Designing a minibinder for Streptomyces Hsp90

The target is the molecular chaperone Hsp90 from Streptomyces.

Target sequence: MPVAARSFLGRVLYGGPPLTTLHEHYAKGGLIDDRAPVVAASRVRIAAPPAVVWGLLADLPGWPGWVPGVKSVRQGPGGTAPDAWFRWKLNGMSIRSTLAVVAPEHELCWTGVLAGTRAVHRFRLTADADGGGTEVVSEESIGGPLIALYFPSDKLRTVLRNWLGALRTTAEAAARAQGVTR

Starting minibinder: GAGERAAEIRELRRQLRAAWRALKELLRLIADNAARIDPAAVAKLIRNYRGFLAEVEKEFPEIKEYPGSPLRRSRDVLKDEGLAGLYAALRLVQ

Structure prediction before any mutation:
Amino acid sequence: MPVAARSFLGRVLYGGPPLTTLHEHYAKGGLIDDRAPVVAASRVRIAAPPAVVWGLLADLPGWPGWVPGVKSVRQGPGGTAPDAWFRWKLNGMSIRSTLAVVAPEHELCWTGVLAGTRAVHRFRLTADADGGGTEVVSEESIGGPLIALYFPSDKLRTVLRNWLGALRTTAEAAARAQGVTR
Amino acid sequence: GAGERAAEIRELRRQLRAAWRALKELLRLIADNAARIDPAAVAKLIRNYRGFLAEVEKEFPEIKEYPGSPLRRSRDVLKDEGLAGLYAALRLVQ
Repeated sequence: MPVAARSFLGRVLYGGPPLTTLHEHYAKGGLIDDRAPVVAASRVRIAAPPAVVWGLLADLPGWPGWVPGVKSVRQGPGGTAPDAWFRWKLNGMSIRSTLAVVAPEHELCWTGVLAGTRAVHRFRLTADADGGGTEVVSEESIGGPLIALYFPSDKLRTVLRNWLGALRTTAEAAARAQGVTR
Repeated sequence: GAGERAAEIRELRRQLRAAWRALKELLRLIADNAARIDPAAVAKLIRNYRGFLAEVEKEFPEIKEYPGSPLRRSRDVLKDEGLAGLYAALRLVQ
């Protein structure tokens, strides 16, 4: 681990845990790899119940309709369940992902692989006291050699913020439509 | 000590091999998506990688290069900035 102790070289050369360790011992425990060179978090308050917010997040094939940059999602058998896989395209790049935590209205977490990098992405939902609103926290860690040279944490934070902004807009519109349809 | 330094150099060589594999995958991804990738972002990646190699050589002058080594190959592949240099580099890694 001697090279890993250096601030710059250690960040650039950081390989991180193997994917299976990252999935079984980080993601399934509701944790990201906070030692990774690329780590970010963002949060948003959404004026919609957790069920509405969850419905958007858990409907992976629906993501291309609202998530910035997502072109397609192919979901494997088993749907949205722990250890179920999905393959998706984000900004022209193909990602292979596996769900780790699927806790309705509370947490969605997965691991993903792209070009030698490995990521944990986690959404956590917390209902307001009256149940009419939801706070959403999104966290992501990205490890792998060289990722720090071309994808800094500030860029990741912007991506998370944009995703949460789209989630807020879409969920609030859905909540209003449900109220109108009643 | 000397034993610790030797172990550090062995680990660094292993990590540089992993970094070379990652660079090849990244360059391949860039080539497959060239129409959608900002050329300035590619140029920045190239500059950053060159800076990384310079830091390796500065911190670890013991690292020796030979024709075909991962360190030598990655430097040769990334001599030019921009898309033209990227295409030339990709032909060398294939």

All structures and binding effects described here come from computation rather than measurement.

Q: The starting design is the first incumbent, the design to beat. What does methionine in place of its Glu8, in helix 1, do? The incumbent has no reliable docked position, so its contacts are unknown.

A: Predicted affinity decreases. The mutant cannot be placed reliably either, so no contact explains the result.

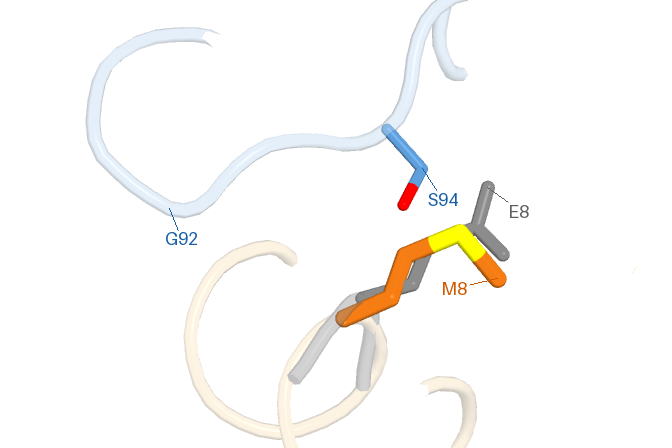
Methionine (orange) in place of Glu8 (gray), with target Gly92 and Ser94 (blue) and the old binder overlaid on the new pose. Only one of the repeated predictions is pictured each time, with dashes for its possible hydrogen bonds; the discussion ignores those that don't recur across predictions.

Q: What about valine in place of binder Ala19, isoleucine in place of Glu25 and glutamate in place of Asn48, across helices 1 and 2?

A: The combination is computed to be unfavorable. Docking remains uncertain, and no substitution can be singled out.

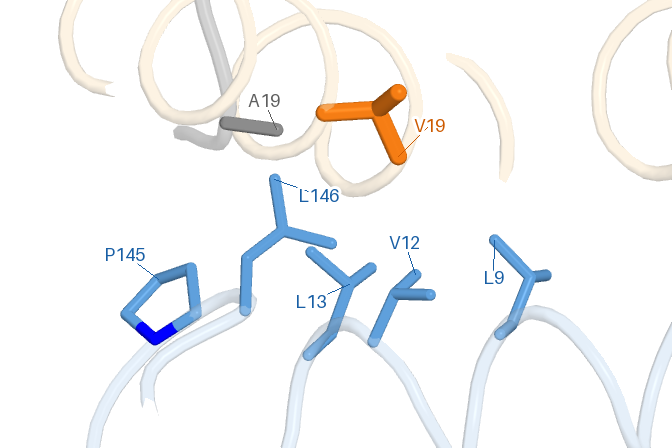
Valine in place of Ala19, with target Leu13, Pro145 and Leu146.

Q: How does the binder fare with three aromatics in those helices: phenylalanine in place of Glu8, and tryptophan in place of both Gln15 and Tyr49?

A: Its predicted affinity decreases, and the added rings produce no well-defined interface.

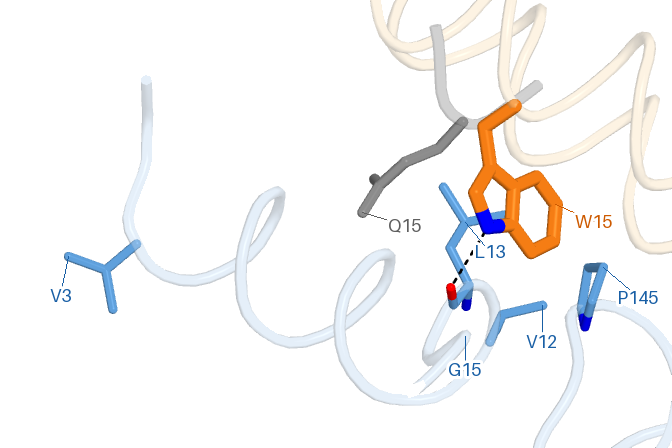
Tryptophan in place of Gln15, with target Val3, Val12 and Leu13.

Q: What does isoleucine in place of binder Ala19 do on its own?

A: This larger, branched side chain is computed to be unfavorable. Without a trustworthy pose, the cause is unclear.

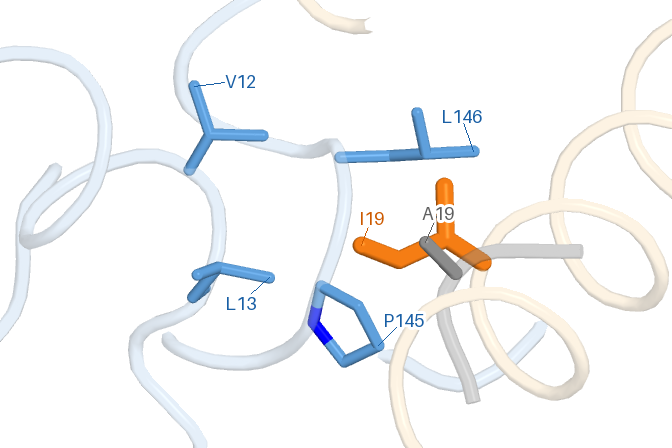
Isoleucine in place of Ala19, with target Val12, Leu13 and Leu146.

Q: What follows from arginine in place of binder Ala22, asparagine in place of Phe52 and phenylalanine in place of Glu59, the last two in helix 2?

A: Predicted affinity decreases relative to the start, again with no dependable contacts to interpret.

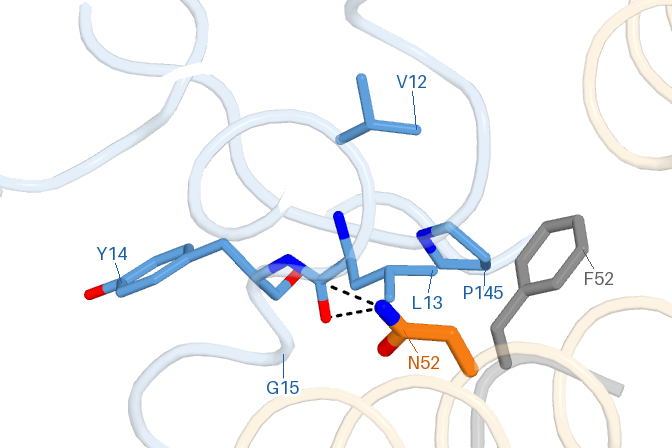
Asparagine in place of Phe52, with target Val12, Leu13 and Tyr14 and the old binder overlaid on the new pose.

Q: What happens with valine in place of binder Leu29, in helix 1?

A: Predicted affinity increases, and this mutant becomes the incumbent. A credible pose emerges, with Val29 resting against target Met93 and Ala115. Valine is hydrophobic but shorter than leucine, which may let the helix settle against this nonpolar patch.

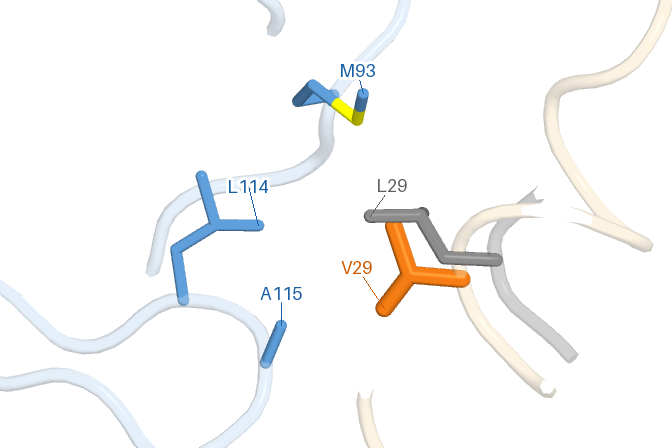
Valine in place of Leu29, with target Met93, Leu114 and Ala115.

Q: Binder Arg36, in helix 1, touches target Gly92 and lies near the similarly charged target Lys71. What does lysine in place of Arg36 do?

A: It is computed to be unfavorable. Lysine keeps a positive charge beside Lys71 but loses the Gly92 contact, so it probably retains the repulsion with less packing to offset it.

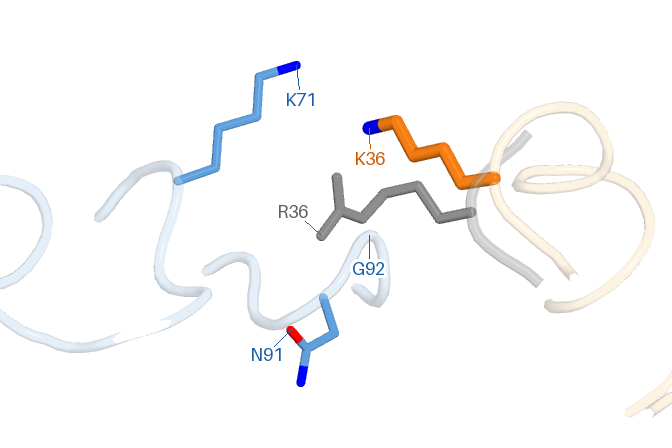
Lysine in place of Arg36, with target Lys71, Asn91 and Gly92.

Q: In the incumbent, Glu8 lies against target Met1 and Pro2. What about threonine in place of Glu8?

A: Predicted affinity decreases sharply, and the pose becomes uncertain. Threonine is shorter and branches next to the backbone, so it may both lose reach and suit the helix less well.

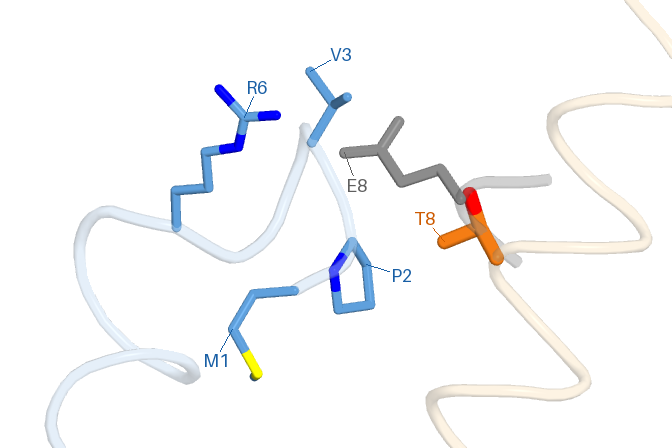
Threonine in place of Glu8, with target Met1, Pro2 and Arg6.

Q: What is the effect of proline in place of binder Arg36, valine in place of the loop residue Ile37 and aspartate in place of Glu55? Arg36 meets target Gly92, Ile37 grazes target Met93, and Glu55 leans on target Phe8.

A: The set is computed to be strongly unfavorable, leaving no convincing pose. Proline could distort the end of helix 1, and the other two side chains get shorter, but these effects cannot be separated.

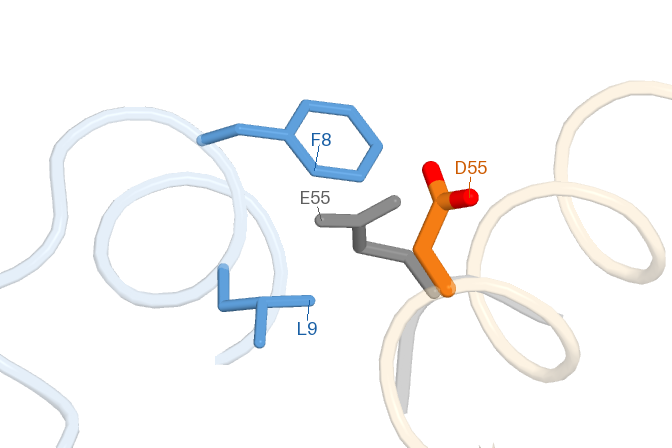
Aspartate in place of Glu55, with target Phe8 and Leu9 and the mutant overlaid on the earlier pose.

Q: Along binder helix 1, Leu12 brushes target Val3 and Leu13, Ala19 meets target Leu146, and Leu26 meets target Tyr150. What comes of arginine in place of Leu12, phenylalanine in place of Ala19 and tyrosine in place of Leu26?

A: A large decrease in predicted affinity follows, and docking is no longer reliable. Three bulkier side chains may crowd this face, though their individual shares are unknown.

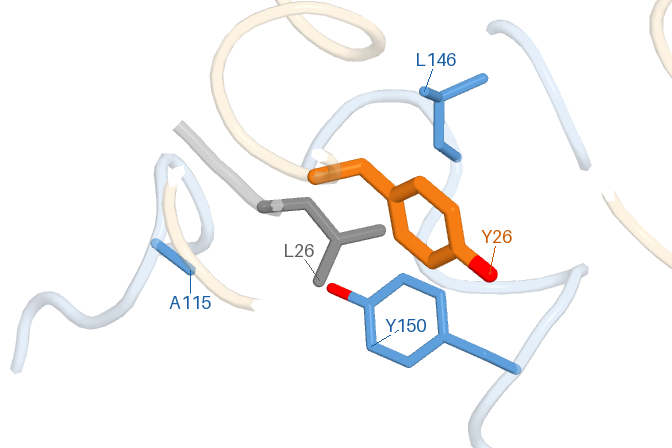
Tyrosine in place of Leu26, with target Ala115, Leu146 and Tyr150 and the mutant overlaid on the earlier pose.

Q: Binder Gln15 sits against target Leu13. How does tyrosine in place of Gln15 fare?

A: It is computed to be highly unfavorable, and the binder's placement becomes doubtful. A rigid ring may not fit where flexible glutamine does.

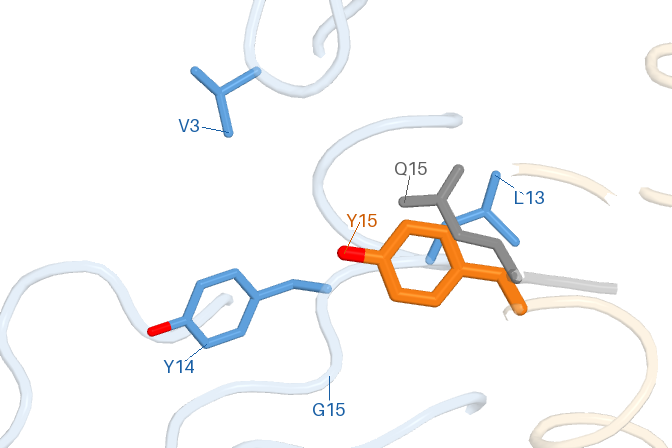
Tyrosine in place of Gln15, with target Val3, Leu13 and Tyr14.

Q: What about arginine in place of binder Glu11, which has no persistent target contact, together with alanine in place of Glu25, which touches target Ala115?

A: Predicted affinity increases, and both helix 1 substitutions join Val29 in the incumbent. Ala25 keeps the Ala115 contact, while Arg11 finds no lasting partner. Small, helix-friendly alanine may suit that nonpolar spot better than a carboxylate, but either substitution could be responsible.

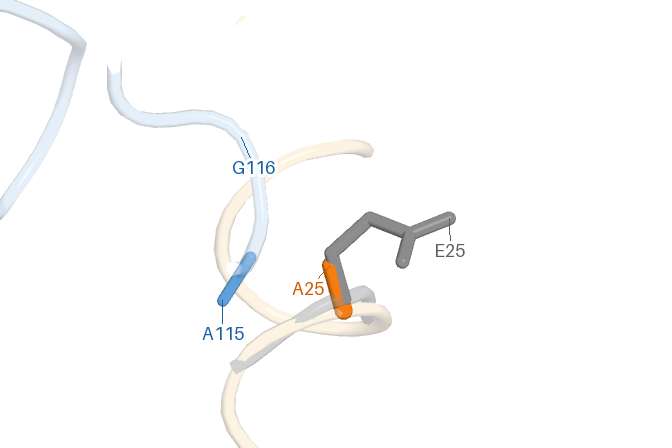
Alanine in place of Glu25, with target Ala115 and Gly116.

Q: Binder Val56, in helix 2, only just reaches target Leu9. What does isoleucine in place of Val56 do?

A: Predicted affinity decreases, even though isoleucine makes fuller contact with Leu9. The contacts do not explain the loss, a reminder that more packing need not mean a better design.

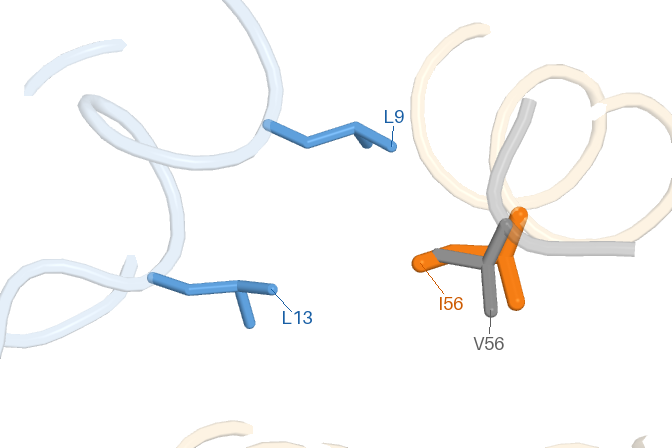
Isoleucine in place of Val56, with target Leu9 and Leu13.

Q: What if isoleucine in place of Val56 comes with arginine in place of Gly85, a binder helix 4 residue with no regular target contact?

A: The pair is computed to be very unfavorable, with no dependable pose. Since isoleucine alone costs less, arginine appears to add harm here, perhaps by disturbing the binder's fold where glycine leaves little room.

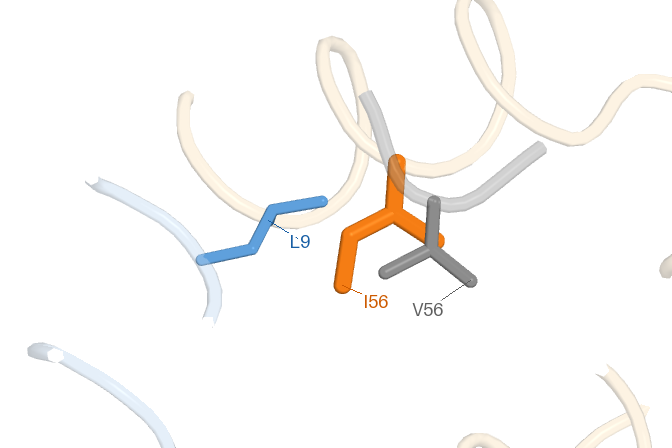
Isoleucine in place of Val56, with target Leu9.

Q: Binder Glu81, also in helix 4, has no consistent target partner. What happens with isoleucine in place of Glu81?

A: Predicted affinity decreases steeply, and docking turns uncertain. No direct contact accounts for this; an effect on the binder's fold or charge is possible.

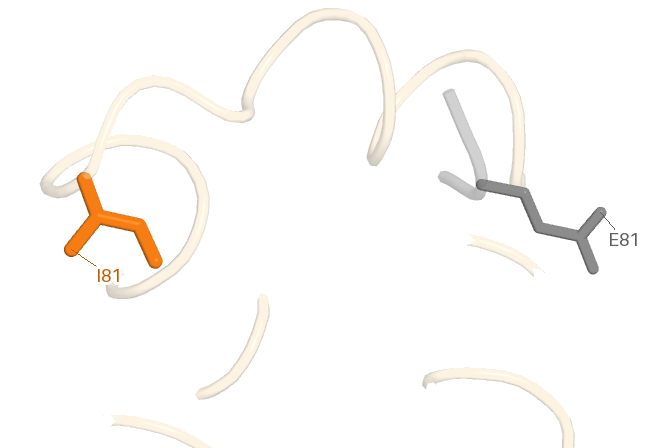
Isoleucine in place of Glu81, overlaid on the earlier pose, with no target residue close enough to draw.

Q: What results from arginine in place of binder Ala7, in helix 1, with tyrosine in place of Arg75 and aspartate in place of Ala88, in helix 4? None of the old residues steadily touches the target.

A: Predicted affinity increases greatly, and all three are kept. The new residues make no lasting target contacts either, but the interface shifts. Binder Leu45 gains target Leu149, and binder Phe52 gains target Leu146 and Leu149, while binder Ala22 and Tyr49 lose Leu146. The substitutions may indirectly reseat helix 2, though none can be credited alone.

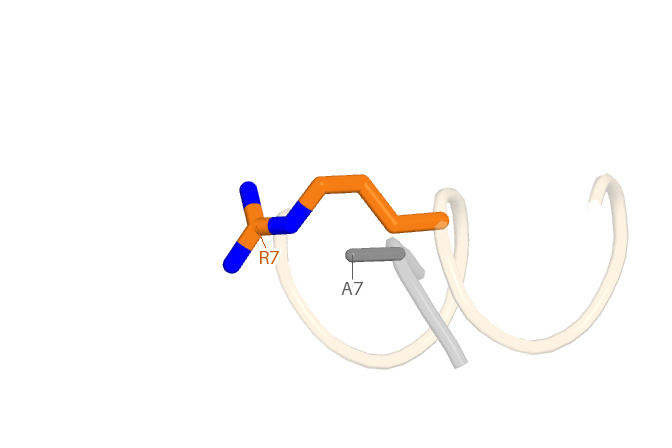
Arginine in place of Ala7, with no target residue close enough to draw.

This last mutant is the best overall, with predicted affinity far above the start and a confidently modelled interface. It carries Arg7, Arg11, Ala25, Val29, Tyr75 and Asp88.

Final minibinder: GAGERAREIRRLRRQLRAAWRALKALLRVIADNAARIDPAAVAKLIRNYRGFLAEVEKEFPEIKEYPGSPLRRSYDVLKDEGLAGLYDALRLVQ

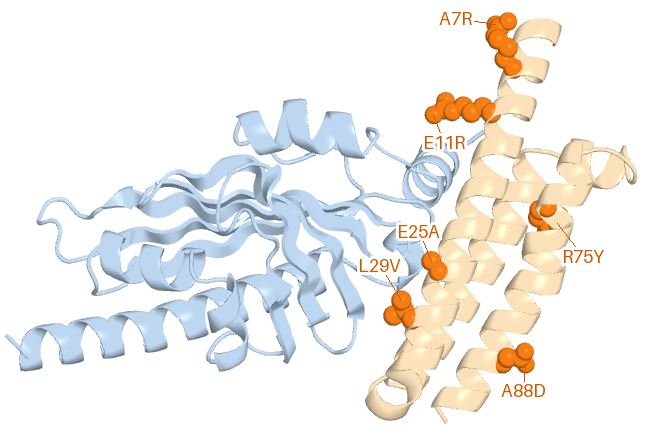
The final complex, with the target pale blue, the binder pale orange and side chains that differ from the start as orange spheres.

The predictions favor a binder that covers this largely hydrophobic site with two helices. On helix 1, they favor compact nonpolar side chains: Ala19, Ala22, Ala25 and Val29 meet target Leu146, Pro145, Ala115 and Met93, respectively. Binder Leu23 and Leu26 add larger hydrophobic contacts with target Leu146 and Tyr150. Polar residues flank this stretch, with flexible Gln15 against target Leu13, and Asn33 and Arg36 hydrogen bonding to the target backbone at Gly92 and Asn91.

On helix 2, the aromatic ring of Phe52 sits among target Phe8, Leu9, Val12, Leu13, Leu146 and Leu149. Binder Leu45 and Tyr49 also cover target Leu149, whose backbone forms a hydrogen bond with binder Asn48. Binder Glu55, Val56 and Glu59 gather around target Leu9.

The predictions argue against tyrosine at binder position 15, threonine at 8, lysine at 36 and isoleucine at 56, and more tentatively against anything larger than alanine at 19. Away from the interface, they favor keeping Glu81 and Gly85. Of the retained substitutions, only Val29 is tested alone, so the others are supported only as groups: Arg11 with Ala25, and Arg7 with Tyr75 and Asp88.